An exposed stretch of β-sheet poses a mixed chemical problem: a binder has to cover hydrophobic side chains, satisfy any backbone groups it takes out of water, and accommodate the charges alongside them. The site here was a surface of that kind, on a DUF3303 domain-containing protein from Rhodospirillales. Every structure and outcome below was predicted, and none rests on a binding measurement.

Target sequence: MAHAMFKRYKVLFTRPLPGLRPGRPERDAMVERLKRFASQNGMAGDLHAIAPNAGFGILEIQCTDKLARRLSDLSDVESVLEA

Starting binder sequence: SPNFNVYTKEYLAAIGFLLLLERYYKAEVPNVEVEKEEEEDGNTFDVTVKVDGKEIISDKLKIEPKPGVIKVKSESKGFLDNVEEKLREYKENQ

Structure prediction before any mutation:
């Protein structure tokens, strides 16, 4: 019960903006949006971690498969990859 | 053997993913190309990443679209992470 099954996912947004780099306001806004989405859907516990860097504007997260399948419902999310 | 060019939803999603990936890489490395050649099974691709026409890395990828998630299995462990690392190294050695 204390150990959800978290996997590593890559999140690609609808376009690769320079603001998705670490330390940019646009990246922080997208991270906030993901956290809010999870919370609003009762899935705050399904989001384990968000990596601090985003290679090539691709965000890395650790979350449950359940949350990963829901992230593409966000209009700003183009693809979610399990790799 | 001949593929009758039937574009299944799975095939189109895999192609769309590789094109999306190329677009992401081009935002930082404009002269990158992600070449793909479909194997006969339709969801396995020989993927080659080139910069200025020179291959920097290649692998075999099985691309499996699932509800809400694209699963990518590469023959080399961590292929996508390795691509990012090699492209970053290319940028820094300009």
């Amino acid at each position: 019960m204390a150990h959800a099954m978290f996997k590593r996912y890559k999140v690609l947004f609808t376009r690769p903006l320079p603001g998705l780099r670490p330390g940019r306001p646009e990246r922080d806004a997208m991270v906030e949006r993901l956290k809010r989405f999870a919370s609003q859907n009762g899935m705050a516990g399904d989001l384990h971690a968000i990596a601090p860097n985003a290679g090539f504007g691709i965000l890395e997260i650790q979350c449950t498969d359940k949350l990963a399948r829901r992230l593409s419902d966000l209009s700003d999310v183009e693809s979610v990859l399990e790799a | 053997s001949p593929n009758f060019n039937v574009y299944t939803k799975e095939y189109l999603a895999a192609i769309g993913f590789l094109l999306l990936l190329e677009r992401y890489y081009k935002a930082e490395v404009p002269n990158v190309e992600v070449e793909k050649e479909e194997e006969e099974d339709g969801n396995t691709f020989d993927v080659t990443v080139k910069v200025d026409g020179k291959e920097i890395i290649s692998d075999k990828l099985k691309i499996e679209p699932k509800p809400g998630v694209i699963k990518v299995k590469s023959e080399s462990k961590g292929f996508l992470d390795n691509v990012e690392e090699k492209l970053r190294e290319y940028k820094e050695n300009q």

In the starting model, the 94-residue minibinder paired its fourth strand with the target strand bearing V80 and E82. Its first helix lay across the target's L12, F56, I58 and L81, while its second helix presented carboxylates to the target's R8 and K10. Each mutant was made from, and compared with, the best design so far, called the reference.

The first mutant combined V69K and K71Y in strand 4 with D81Y in helix 2, and was computed to be strongly unfavorable. The valine had nestled among the target's Y9, A68, R69 and V80, whereas the lysine lay by S72, V77 and E78. Binder Y71 only grazed the target, and Y81 gave up salt bridges to target R8 and K10 while gaining a hydrogen bond to E60. Lost packing and lost charge pairing were both plausible causes.

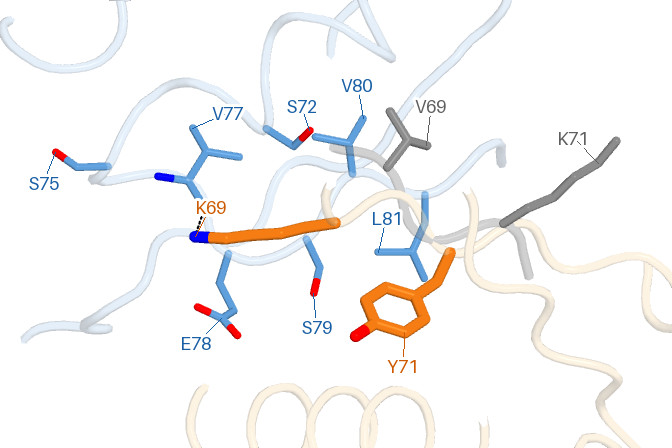
V69K and K71Y near target S72, V77, E78 and V80, with the old binder laid onto the new pose; old side chains are gray, new ones orange and target residues blue. The close-ups each come from a single predicted structure, whose polar contacts are dashed; only those that persist from model to model count as bonds in the text.

R23S in helix 1, V72K in strand 4 and L87I in helix 2 were together computed to be very unfavorable. The serine touched target P16 but lacked the arginine's hydrogen bond to the T14 backbone. Binder K72 no longer paired with the main chain of target E82, and binder V69 lost some of its packing, suggesting a loosened strand. The isoleucine still met target F56.

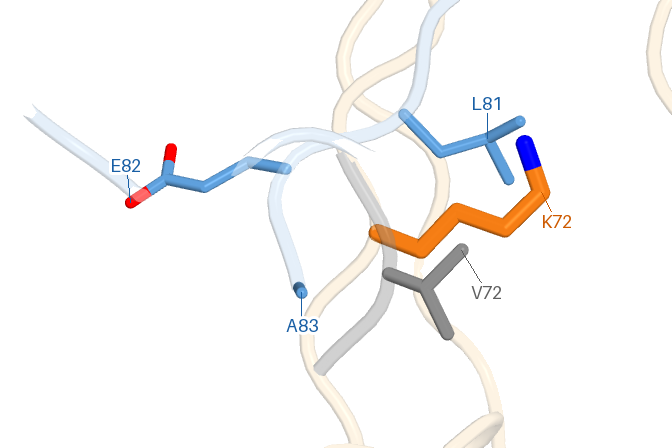
V72K beside target L81, E82 and A83.

Y24N, alone in helix 1, was computed to be favorable and became the reference. The tyrosine had spread across target L12, R15, P16, G57 and I58 and hydrogen-bonded to the F13 backbone. Asparagine kept contact with I58 and bonded instead to the main chain of target F56 and G57, while binder E28 gained its own bond to the F56 backbone. A compact amide that could satisfy these backbone groups was apparently worth more than the ring's broad coverage.

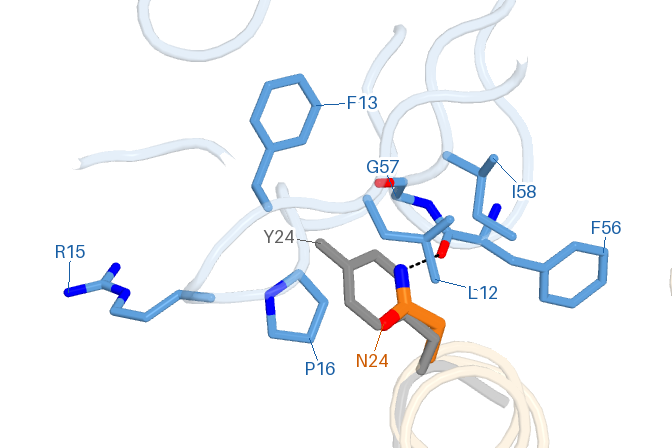
Y24N among target L12, F13, P16, F56, G57 and I58.

Adding F17L in helix 1, K66E in strand 3 and K91L in helix 2 was computed to be favorable, and all were carried forward with Y24N. Binder L17 rested on target L81, as the phenylalanine had. E66 formed a salt bridge with target R69 where the lysine had found no steady partner, and L91 settled against target F56, which the old lysine had only brushed. The backbone of binder P67 also gained a hydrogen bond to target R69. Charge matching and better burial of the ring both made chemical sense, but no mutation could be credited separately.

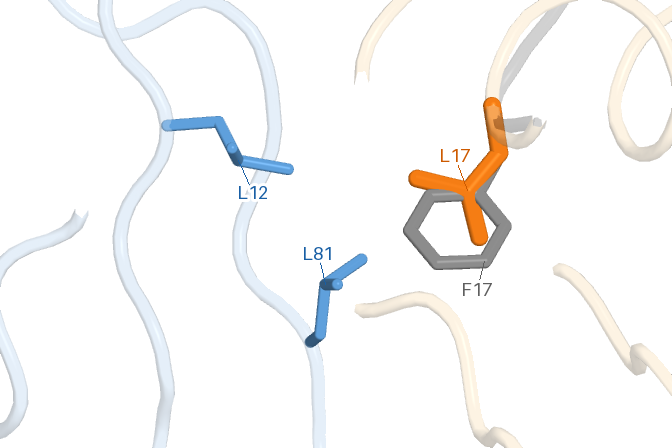
F17L next to target L12 and L81.

V69I in strand 4 was computed to be essentially neutral, so the reference kept its valine. Isoleucine touched the same target residues, Y9, A68, R69 and V80. There seemed to be room for an extra carbon, but nothing to gain from it.

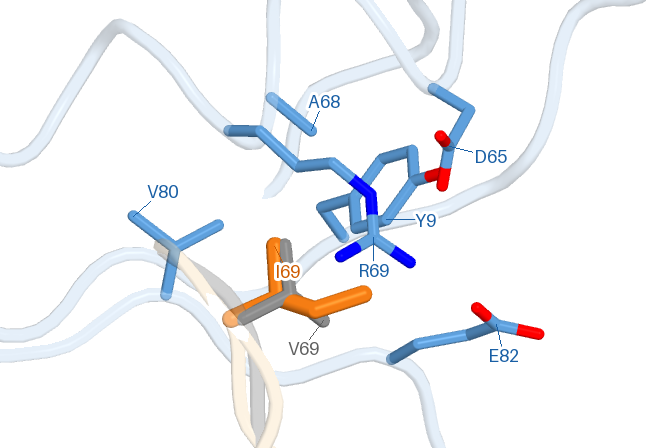
V69I with target Y9, A68, R69 and V80.

The next mutant carried L17F and Y25L in helix 1 with K71N in strand 4, a combination computed to be markedly unfavorable. Binder positions 17 and 25 kept their respective target partners, L81 and F56, while N71 retained little contact with target E82. Nearby, however, binder N24 lost its bonds to the target's F56 and G57 backbone, and binder R23 lost its bond to F13. Helix 1 may have shifted enough to spoil its hydrogen-bond geometry while preserving the more forgiving hydrophobic contacts.

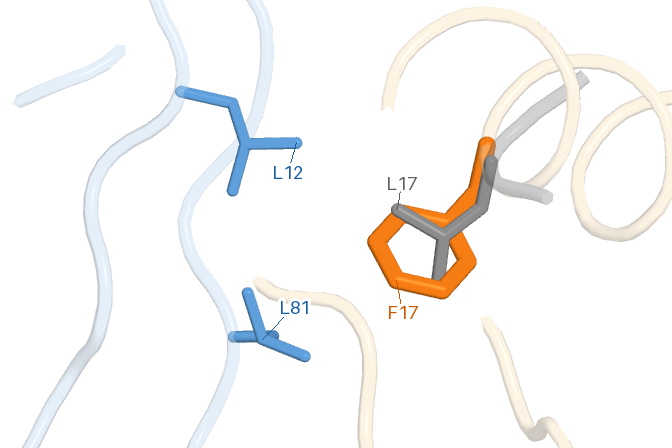
L17F next to target L12 and L81.

Lengthening the helix 1 amide with N24Q made no appreciable computed difference and was not kept. Glutamine held on to target I58 and the F56 backbone, lost the G57 bond, and touched P16 in place of L12. Either amide appeared able to serve here.

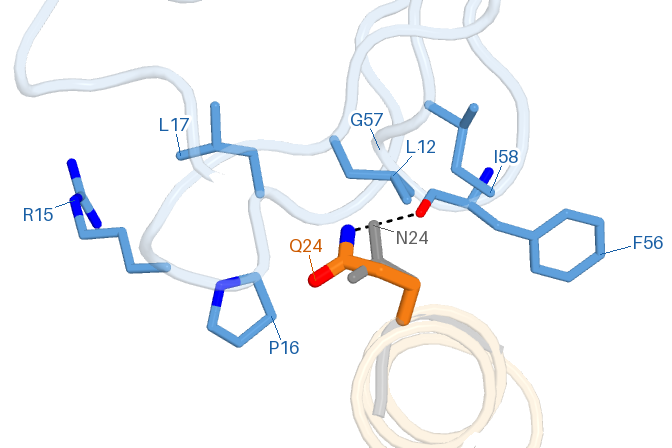
N24Q among target L12, P16, F56, G57 and I58.

R23K and N24D in helix 1, with L80E in helix 2, were computed to be severely unfavorable. This mutant could not be placed reliably on the target, so its contacts were unknown. In the reference, binder R23 and N24 had bonded to target backbone, and L80 had leaned on target K10 and A83. An aspartate side chain cannot donate hydrogen bonds as an amide does, lysine lacks arginine's broad donor group, and glutamate puts charge where leucine was nonpolar. Any of these could have contributed.

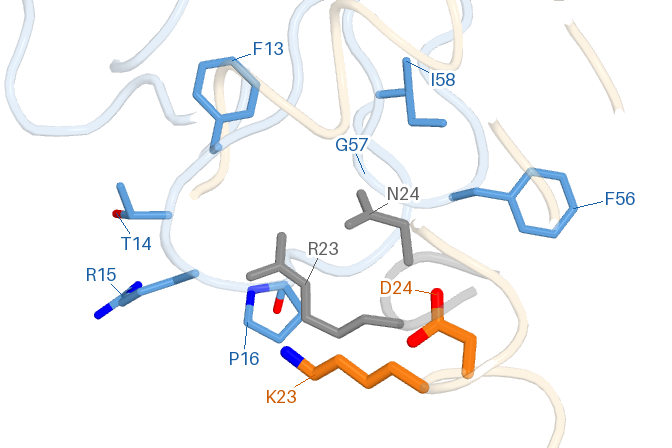
R23K and N24D, with the mutant laid onto the earlier design's pose, near target F13, T14, P16, F56 and G57.

For V34I in strand 1, the computed effect was negligible and the reference stood. Neither side chain made steady contact with the target, consistent with a conservative change outside the interface.

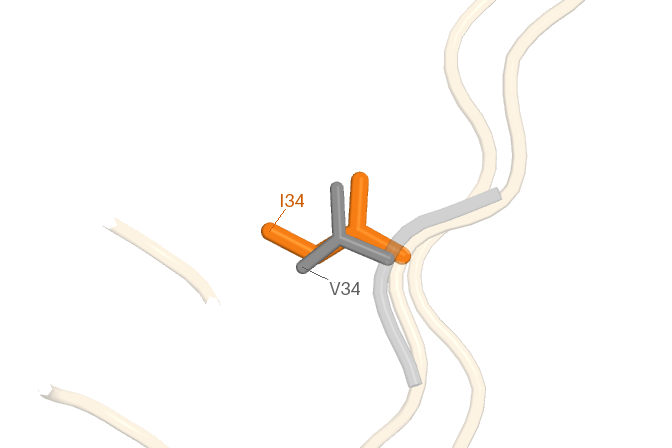
V34I, with no target residue close enough to be drawn.

A mutant with Y25L in helix 1, P67D in a loop and R88W in helix 2 was computed to be highly unfavorable. The tryptophan reached target R21 and F56 more fully than the arginine had engaged anything, D67 kept the backbone bond to target R69, and L25 still touched F56. Yet binder N24 lost its hold on target F56, G57 and I58. Both mutants containing Y25L had now broken the N24 hydrogen bonds and brought binder V29 onto F56, which cast suspicion on that mutation without isolating it.

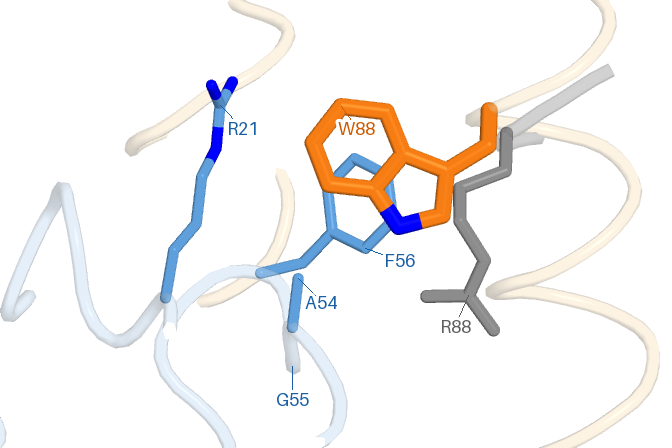
R88W beside target R21, A54, G55 and F56.

Y25F, at the same helix 1 position, was computed to be neutral and was not adopted. Phenylalanine lay against target F56 as tyrosine had. The hydroxyl therefore looked dispensable, while the leucine mutants hinted that the aromatic ring mattered.

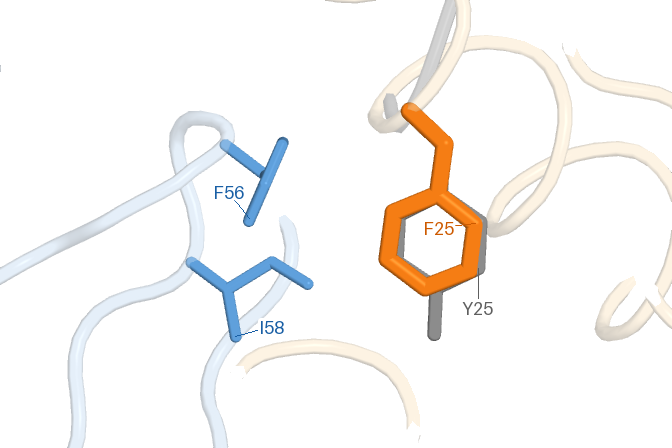
Y25F beside target F56 and I58.

The loop mutation N43K left the prediction about where it was, and the reference was unchanged. Neither residue engaged the target steadily, so the added charge had no evident partner there.

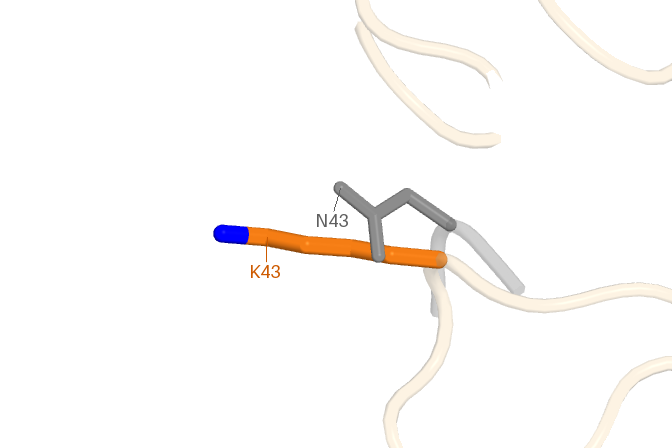
N43K, with no target residue near enough to be shown.

I70W and V72Y in strand 4, together with D81S in helix 2, were computed to be unfavorable. The tryptophan preserved main-chain pairing with target V80 and E82, but the tyrosine lost its pairing with E82 and lay against L81. Serine offered a hydrogen bond to target K10 in place of the salt bridges to R8 and K10. A new salt bridge between binder K71 and target E82 apparently did not make up for these losses.

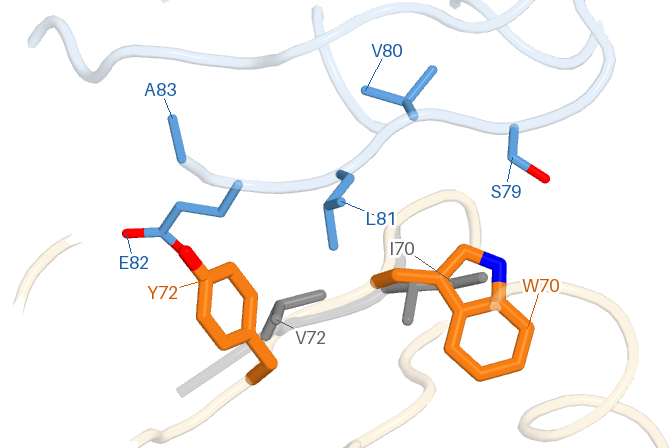
I70W and V72Y along target V80, L81, E82 and A83.

With V6D, in a loop near the binder's N-terminus, the computed result hardly moved, and valine was retained. The position had no stable target contact before or after.

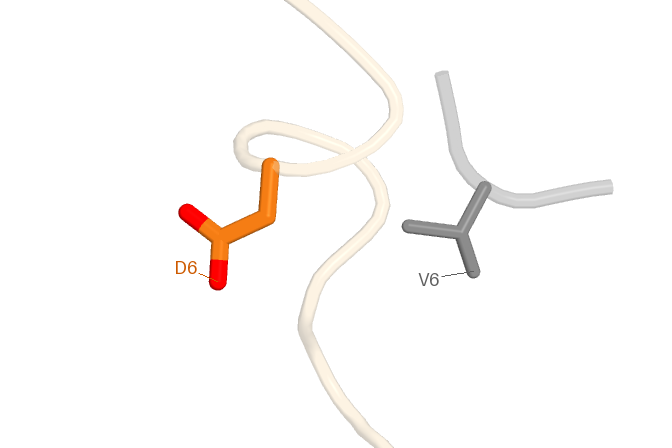
V6D, with the old binder laid onto the new pose and no target residue close enough to be drawn.

Combining E28M in helix 1, V69W in strand 4 and D81K in helix 2 was computed to be unfavorable. Methionine stayed against target F56 but lost the bond to its backbone. Tryptophan kept the valine's partners and added target D65 and a hydrogen bond to E82, although the neighboring salt bridge from binder E66 to target R69 disappeared. K81 made no lasting contact, as might be expected of a cation facing target R8 and K10. The extra contacts of a large ring did not rescue the combination.

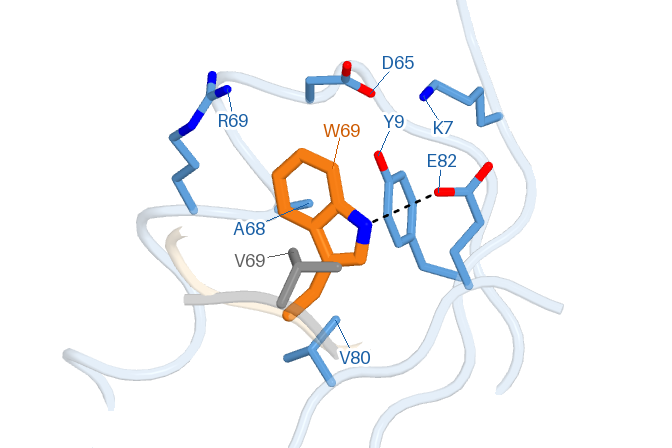
V69W among target Y9, D65, A68, R69, V80 and E82.

L21I in helix 1 was computed to be neither favorable nor unfavorable and was not carried forward. Leucine had rested on target L12, whereas the β-branched isomer only skimmed L12 and L81. Snug packing at this position did not seem essential.

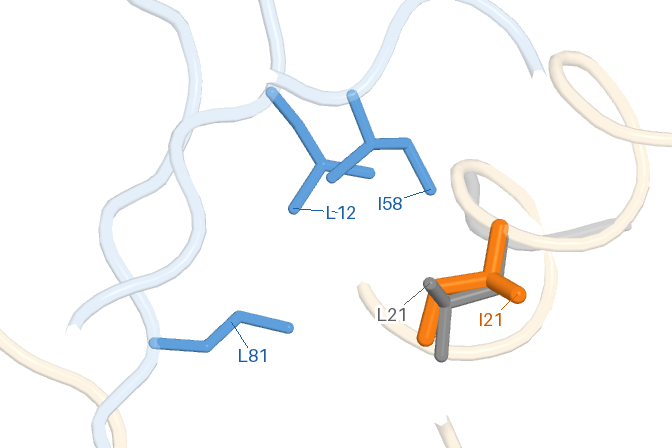
L21I near target L12, I58 and L81.

Reversing a charge in helix 2 with R88E had little computed effect. Arginine had made glancing contact with target G55 and F56, and glutamate lay against F56. Neither formed a salt bridge with the target, which may explain the indifference to charge.

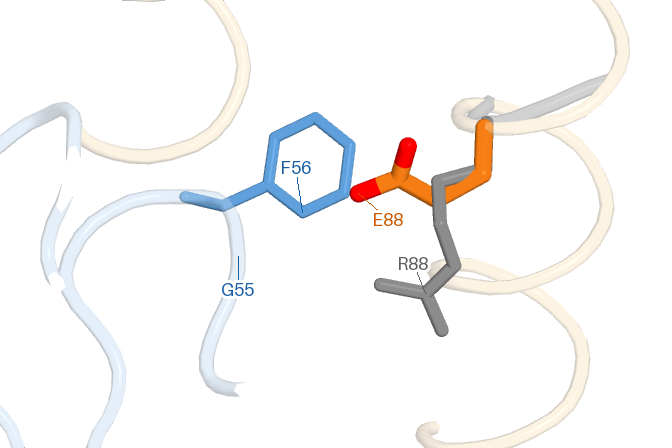
R88E beside target G55 and F56.

The best design was thus the reference carrying F17L, Y24N, K66E and K91L. Together these mutations were computed to be strongly favorable relative to the start, and the interface was predicted with confidence.

Final binder sequence: SPNFNVYTKEYLAAIGLLLLLERNYKAEVPNVEVEKEEEEDGNTFDVTVKVDGKEIISDKLKIEPEPGVIKVKSESKGFLDNVEEKLREYLENQ

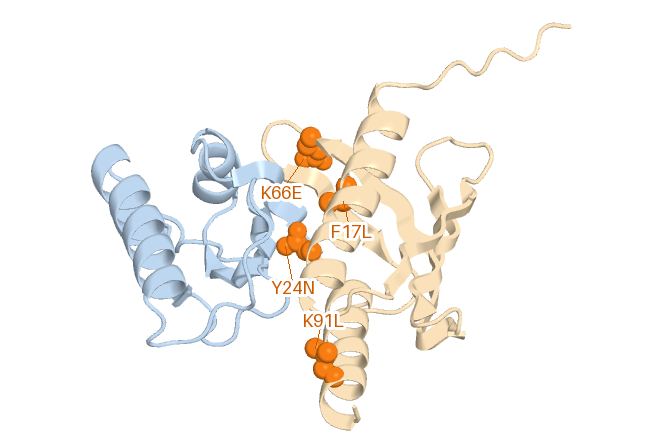
The whole final complex, with the target pale blue, the binder pale orange and the side chains that differ from the start as orange spheres.

The predictions favored a binder that satisfied the target's backbone and surrounded those bonds with hydrophobic contact. The clearest preference was for an amide at binder position 24, asparagine or glutamine, beside target F56 and G57. In the best model, binder R23 bonded to the backbone of target F13 and T14, binder I70 and V72 paired with the target strand, and position 69 accepted valine or isoleucine. Binder leucines 17, 20 and 21 covered target L81 and L12, while an aromatic ring at 25 and leucines at 87 and 91 gathered around target F56. Acidic residues completed the interface: binder E28 at the F56 backbone, E66 opposite target R69, and D81 and E84 at the basic patch of target R8 and K10.

The predictions disfavored combinations that put bulky or charged residues at binder position 69 or 72, removed the carboxylate at 81, or disturbed helix 1 by replacing R23 or introducing D24 or L25. Those mutations always came in groups, so the individual warnings remained inferences. Their common lesson was that added contact area did not improve predicted binding when it came with the loss of backbone hydrogen bonds or matched charges.